Side-chain swaps in a minibinder against an NlpE domain protein

The target is an NlpE N-terminal domain-containing protein from Acinetobacter.

Target sequence: MNNKICALSIAVISLLSLQPTYSYAMDINHKPILDTNHTAENSLDWFGEYIGTQTCKNCRSIETTLILNENKTYRLKETYIYANNHKKTIVSKGNFKFNTEHTSIITLNIYGKKRLFFIGENTATPLNTKGKNIKGATALKKMS

Starting binder: GITKIEEVEELLEELKDYDDETAYQLLKAFIEYQNEQDPDSTTEIEDDAGNAKPFFEELLEDFLEELKEQ

Predicted structure:
């Protein structure tokens, strides 16, 4: 029944999946000396549950829960809230890594799209794909 | 040659003619395909077809923005 839809989706998805996602492979033998004792990973209490609300283009808001586990796995729950109070909830889980050149930034790969967060003291702030601040974005706050 | 930008734009145009139920089936196929390409990451949608069209349109618009920044 959905063969035409699946064929179109697969073609687009395949092209998007060919984007380079291995930025981490460039850190060998070229990087400056990192202070491995003062990175976000070594200096902050970063594992835990982070909660906040984000804006969206085609909905009222996105209620976001990000769980970072000490073993470098994550769970991201995003609930899109629409004008009629209807909701769409998407849950993603997988592995993440701290960026070797920007050691406070983590990268999640979620349905073929990179999601970047800046890890601060009890905060996780969404970043755009260039690792820059997003206008109007709100930091997720770590819950006790 | 054909660009990923043109292909995403074509999908967005096609979505304009779909209702939420059809958009939902396409979105599920998209997510399922992405899960197959990345064994270390899994994404699931917890609800029904409601608002699948505006959700998938926003997802594709984000992809398009990312492609244009390359």
């Amino acid at each position: 029944m959905n063969n035409k839809i699946c064929a179109l989706s697969i073609a687009v998805i395949s092209l998007l999946s060919l984007q380079p996602t291995y930025s981490y492979a460039m850190d060998i033998n070229h990087k400056p000396i990192l202070d491995t004792n003062h990175t976000a990973e070594n200096s902050l209490d970063w594992f835990g549950e982070y909660i906040g609300t984000q804006t969206c283009k085609n909905c009222r808001s996105i209620e976001t829960t990000l769980i970072l586990n000490e073993n470098k796995t994550y769970r991201l729950k995003e609930t899109y809230i629409y004008a009629n109070n209807h909701k769409k909830t998407i849950v993603s889980k997988g592995n993440f890594k701290f960026n070797t050149e920007h050691t406070s930034i983590i990268t999640l790969n979620i349905y073929g799209k990179k999601r970047l967060f800046f890890i601060g003291e009890n905060t996780a702030t969404p970043l755009n794909t260039k690792g820059k601040n997003i206008k109007g974005a709100t930091a997720l706050k770590k819950m006790s | 040659g054909i660009t990923k930008i043109e292909e995403v734009e074509e999908l967005l145009e096609e979505l304009k003619d779909y209702d939420d139920e059809t958009a939902y089936q396409l979105l599920k196929a998209f997510i399922e395909y992405q899960n197959e390409q990345d064994p270390d990451s899994t994404t699931e949608i917890e609800d029904d077809a409601g608002n699948a069209k505006p959700f998938f349109e926003e997802l594709l618009e984000d992809f398009l923005e990312e492609l244009k920044e390359q």

All structures and binding changes described here are a computer model's predictions, and none was measured.

Round 1. Carrying E7Y/L59F/E69L, the binder is predicted to hold the target about as firmly as the starting design, which remains the parent. Y7, in the first helix, keeps target L15 and trades V12 for A11. In the third helix, F59 reaches target K113 as well as Y111, and the L69 backbone hydrogen-bonds to target K130. These added contacts bring no clear benefit.

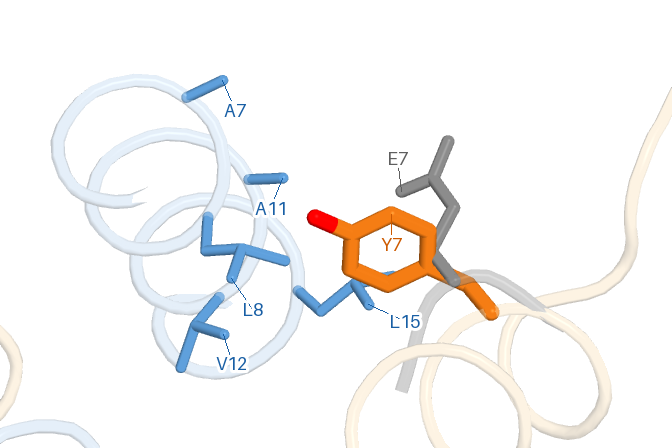
E7Y, with the old side chain gray, the new one orange, and target A7, L8, A11, V12 and L15 blue. These views use one predicted model apiece and draw its polar contacts as dashes; the text goes by what most predictions agree on, which may be fewer bonds.

Round 2. K4F is expected to weaken the complex greatly, and is dropped. Binder K4, in the first helix, only grazes target L15 and L18, whereas F4 lies against target Y111 in a different binding arrangement. An exposed aromatic ring may encourage a competing way to dock.

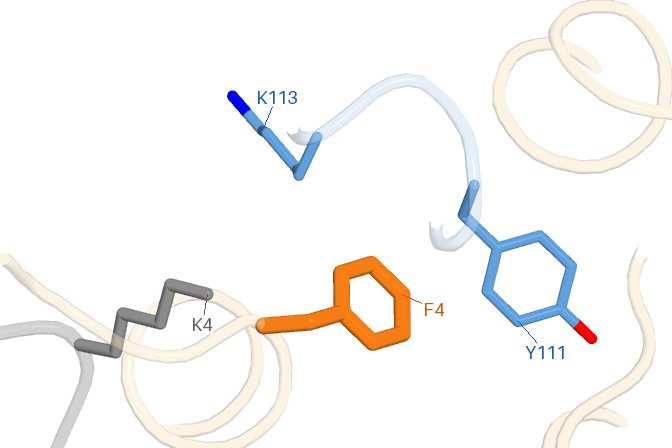
K4F near target Y111 and K113, with the old binder superimposed on the new pose.

Round 3. For E58Q, the computed verdict on binding is strongly unfavorable. Binder E58, in the third helix, rests against the target's C56–N58 loop and hydrogen-bonds to the backbone of K57 and N58. With glutamine, the binder cannot be placed reliably. A carboxylate suits backbone NH groups, and this particular parent may depend on that grip.

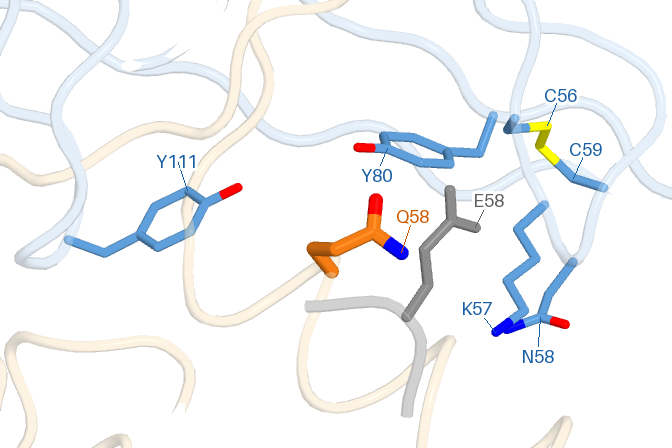
E58Q overlaid on the parent's pose, beside target C56, K57, N58 and Y80.

Round 4. Q25G leaves predicted binding essentially unchanged, and the parent stays. Neither side chain makes lasting contact with the target from this spot in the second helix, which probably explains the tolerance.

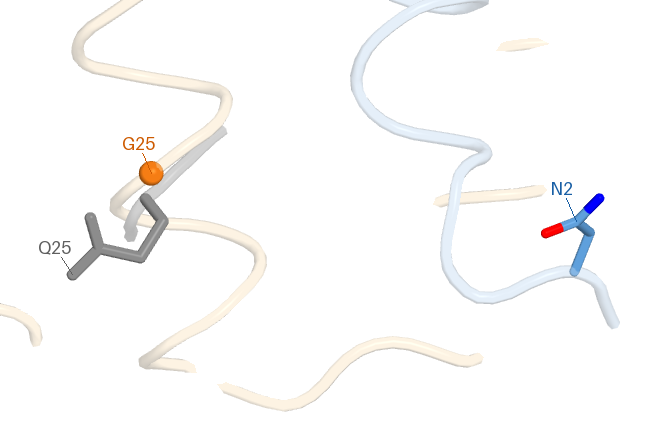
Q25G, shown with target N2.

Round 5. K4E/E14Q/Y33E is a large loss for modelled binding. Binder K4 and E14 only brush the target, but Y33, in the second helix, sits against target I13 and S14. The variant finds no dependable binding position. Putting a charge beside the target's nonpolar I13 is a plausible cause, though the swaps cannot be separated.

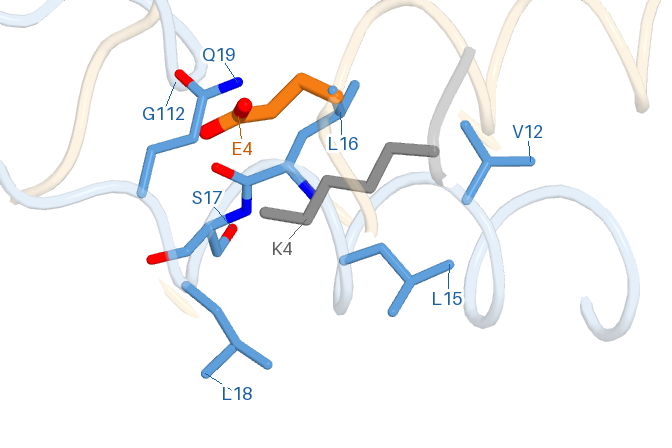
K4E overlaid on the parent's pose, near target L15, L16 and L18.

Round 6. With Q37D, the binder is expected to attach less firmly. This second-helix position skims target S17 before the swap and L16 after it. Elsewhere, binder L11 loses target V12 and binder F30 loses target I13, so the cost may be indirect, perhaps because aspartate suits helices poorly.

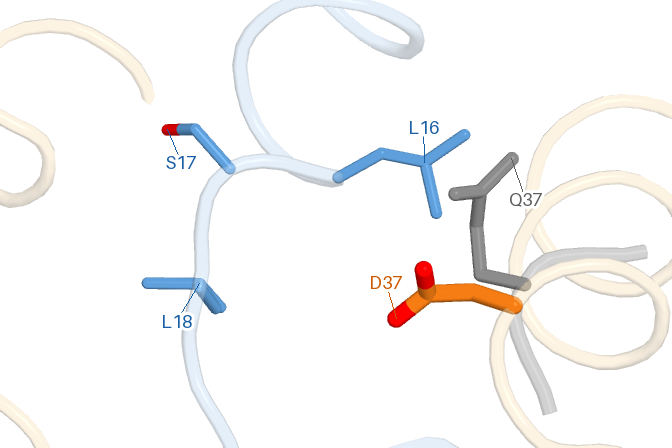
Q37D beside target L16, S17 and L18.

Round 7. N51Y is predicted to strengthen the complex, and the variant becomes the parent. Binder N51, in a loop, touches target Y82, while tyrosine spans both Y82 and H86. Binder D48 also gains a hydrogen bond to target H86, although binder E46 and D47 give up some contacts. The broad ring probably covers this aromatic patch better than a small amide can.

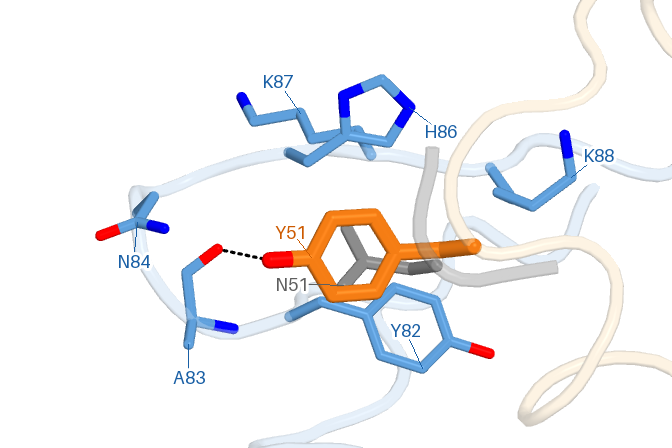
N51Y among target Y82, H86 and K88.

Round 8. The computed call on F55L/F63M is neutral, so neither swap is kept. In the third helix, L55 preserves the phenylalanine's contacts with target Y80, K88 and I90, and its backbone hydrogen-bonds to target Y82. Binder F63 leans on target K113, whereas M63 merely grazes target Q19. In this setting, nonaromatic hydrophobic side chains appear adequate.

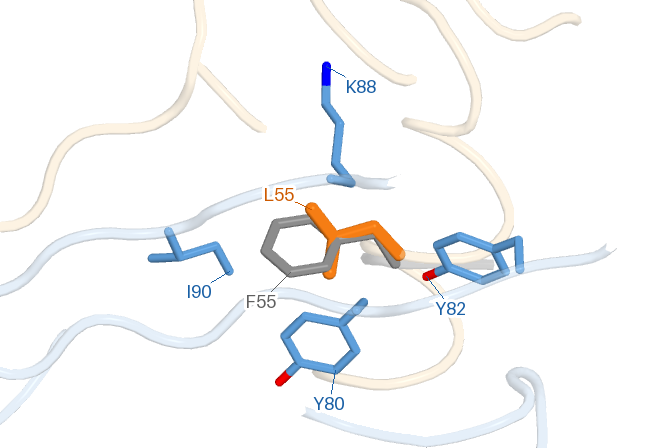
F55L with target Y80, Y82, K88 and I90.

Round 9. P54D/Q70Y makes little difference to predicted binding and is set aside. Binder position 54, in the third helix, exchanges packing against target Y82 for a backbone hydrogen bond to target N58. At the binder's tail, Y70 settles on target P20, where Q70 hardly reaches target Y22. The gains and losses may cancel.

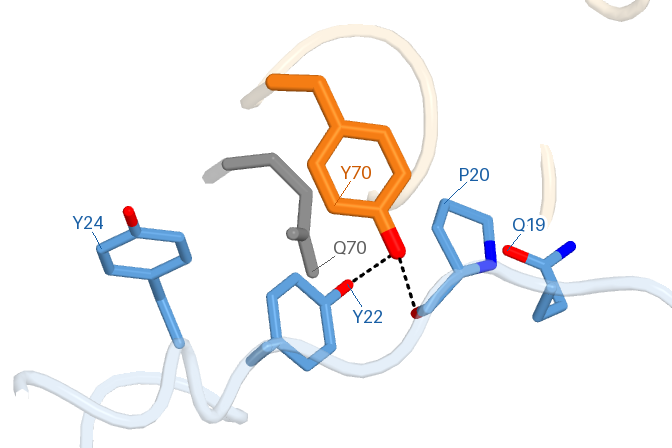
Q70Y near target Q19, P20, Y22 and Y24.

Round 10. Carrying P54E/E58Q, the binder is modelled to attach with about equal firmness, and the parent stands. Binder E54 has only a faint version of proline's contact with target Y82. Binder Q58 lets go of target C56 and K57 but hydrogen-bonds to both the backbone and side chain of N58. Despite round 3, the charge at 58 is therefore not always needed; binder Y51 or E54 may compensate.

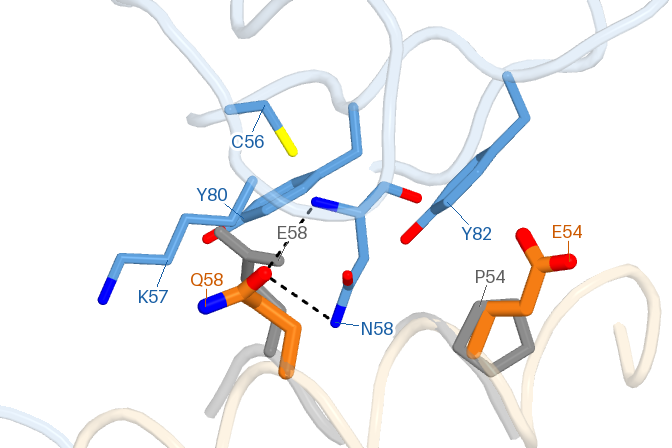
P54E/E58Q beside target C56, K57, N58, Y80 and Y82.

Round 11. E66L/L67T/E69N is expected to strengthen the complex, and all three swaps pass into the parent. The binder shifts, and the end of its third helix engages target K113. Position 66 moves from target T129 to lie against that lysine, and T67 hydrogen-bonds to it where L67 has no stable partner. N69 touches target T129 but loses the glutamate's hydrogen bond there and its contact with target K130. Serving both the hydrocarbon stem and polar tip of K113 may help, though no swap can be credited alone.

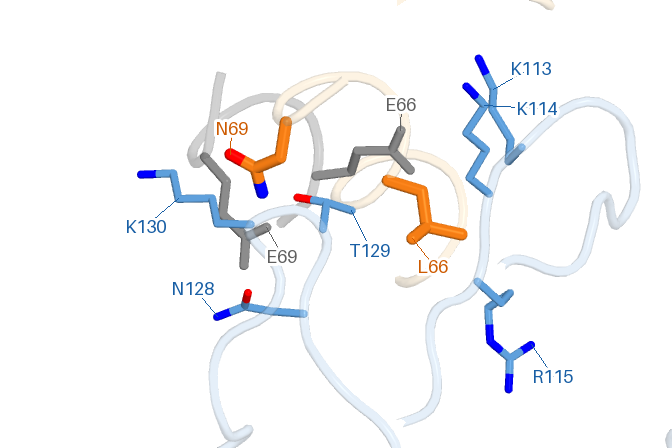
E66L and E69N with target K113, R115, T129 and K130.

Round 12. For I45S/E61Y, the prediction is strongly unfavorable, with no trustworthy docked structure. In the parent, I45 on the binder's strand meets target I90, while E61 in the third helix forms a salt bridge with target K57 and a hydrogen bond with N58. Losing the nonpolar contact, the charge pair or both could be responsible.

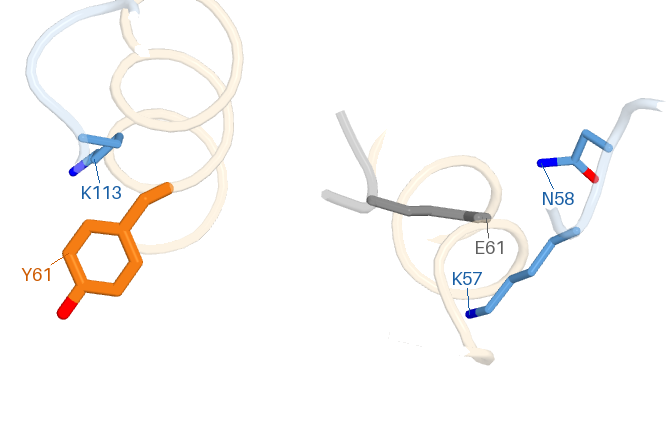
E61Y overlaid on the parent's pose, near target K57, N58 and K113.

Round 13. Q34M/K68R leaves computed binding about where it is, and is not carried forward. In the second helix, M34 lies against target Y111 just as glutamine does, suggesting that the amide is dispensable. Binder position 68 has no consistent partner as either lysine or arginine.

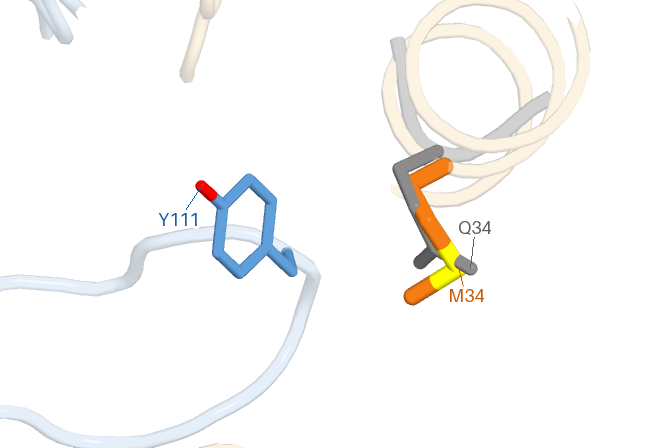
Q34M beside target Y111.

Round 14. D38H is a predicted loss for binding. Histidine in this binder loop presses on target G112, which aspartate only brushes. The first helix gains contacts, but binder L59, N69 and Q70 lose theirs with target I90, T129 and K114, respectively. The bulkier ring may improve local contact at the expense of the third helix's seating.

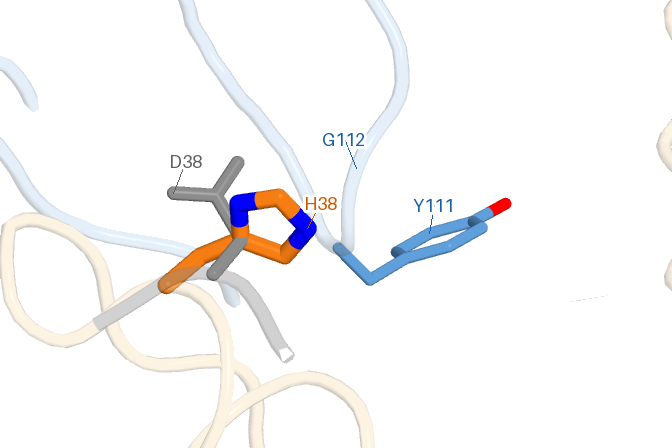
D38H near target Y111 and G112, with the old binder superimposed on the new pose.

Round 15. With T43V, the binder is predicted to attach far less firmly. T43, on the binder's strand, nestles against target I90 and Y111 and hydrogen-bonds to target S92. Valine still touches S92 and Y111, but the hydrogen bond and I90 contact disappear and the binder shifts. Since the two side chains are nearly the same shape, threonine's hydroxyl seems important to the fit.

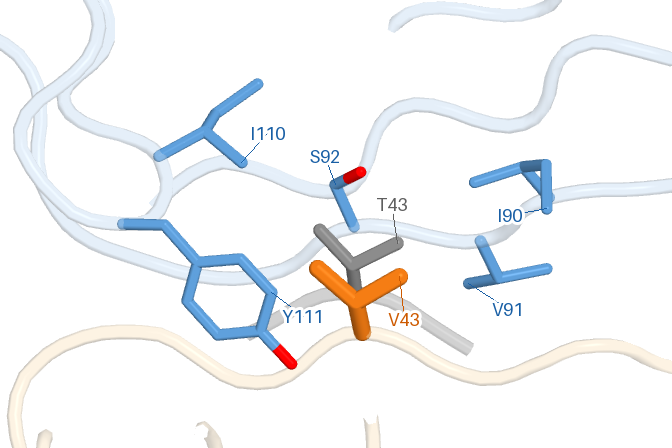
T43V near target I90, S92 and Y111, with the old binder superimposed on the new pose.

Round 16. D40E/L59F is expected to strengthen the complex, giving a new parent. Binder loop position 40 remains at the fringe of the interface. Binder L59 touches target Y80 and I90, whereas F59 bridges I90 and Y111, and binder S41 moves its hydrogen bond from the backbone of target N109 to that of Y111. The ring plausibly suits this hydrophobic patch, but the round 1 combination containing L59F is neutral, so E40 or the surrounding sequence may matter too.

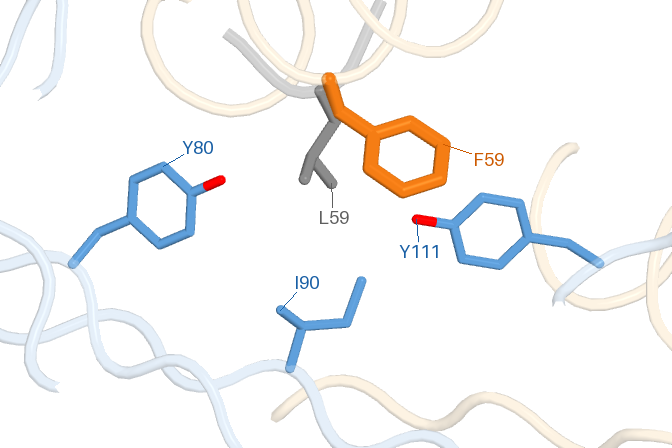
L59F with target Y80, I90 and Y111.

Round 17. The modelled verdict on A49S/F55L is strongly unfavorable. Local contacts do not explain it: binder loop position 49 still grazes target K88, and L55 keeps the phenylalanine's partners. The binder does shift, however, and its D38 and S41 lose their hydrogen bonds to the target backbone. Because F55L is tolerated in round 8, the cause could be A49S or the changed surroundings of position 55.

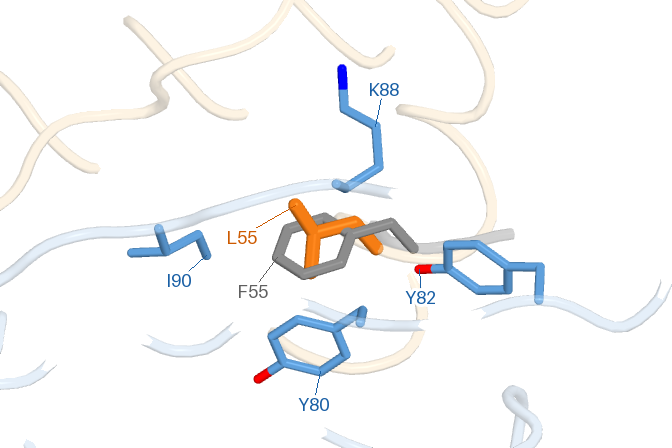
F55L near target Y80, Y82, K88 and I90, with the old binder superimposed on the new pose.

Round 18. T43D greatly weakens predicted binding. Aspartate keeps the contact with target I90 and the hydrogen bond to S92, and even adds a salt bridge to target R115. Yet it leaves target Y111, the pose shifts, and binder D38 and S41 lose their hold on the target backbone. Together with round 15, this suggests that the site prefers a side chain that can hydrogen-bond without carrying a charge.

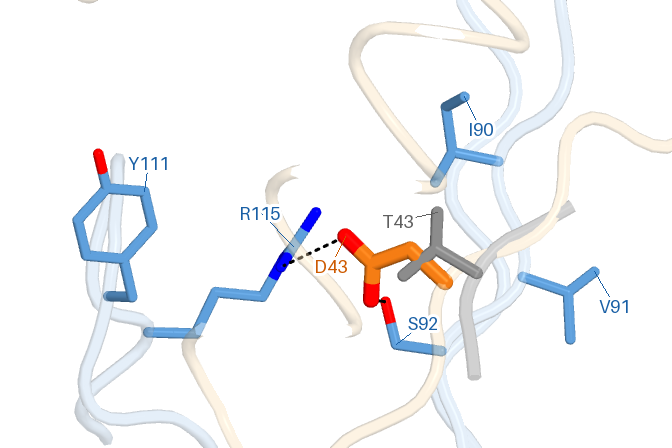
T43D with target I90, S92, Y111 and R115.

The best design is the parent from round 16, which carries D40E/N51Y/L59F/E66L/L67T/E69N and is predicted to bind far better than the start.

Final binder: GITKIEEVEELLEELKDYDDETAYQLLKAFIEYQNEQDPESTTEIEDDAGYAKPFFEEFLEDFLELTKNQ

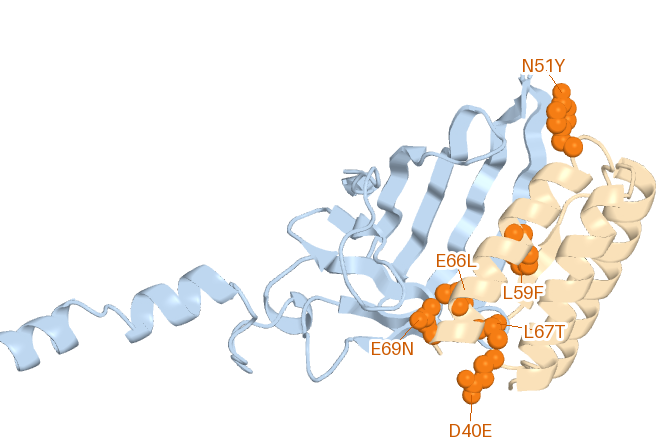
The final complex, with the target pale blue, the binder pale orange and the side chains that differ from the start as orange spheres.

The predictions favor a binder whose strand pairs with the target's, joining the backbones of binder T42 and E44 to target K93 and V91. Threonine is preferred at binder position 43, where it combines packing with a hydrogen bond. Around it, hydrophobic side chains at binder 45, 55, 59 and 63 cover target Y80, I90 and Y111. Tyrosine at binder 51, against target Y82 and H86, is the only gain traced to a single swap.

At the edges, the favored design sets acidic E58 and E61 against the target's K57 loop, a nonpolar L66 and a hydroxyl-bearing T67 against target K113, and small polar D38 and S41 against the backbone of target G112 and Y111. The predictions argue against valine or aspartate at binder 43, phenylalanine at 4, aspartate at 37 and histidine at 38. They also counsel care with Y33, I45 and E61, whose replacements fare badly in combinations, and with F55 and E58, where the outcome depends on the accompanying swaps.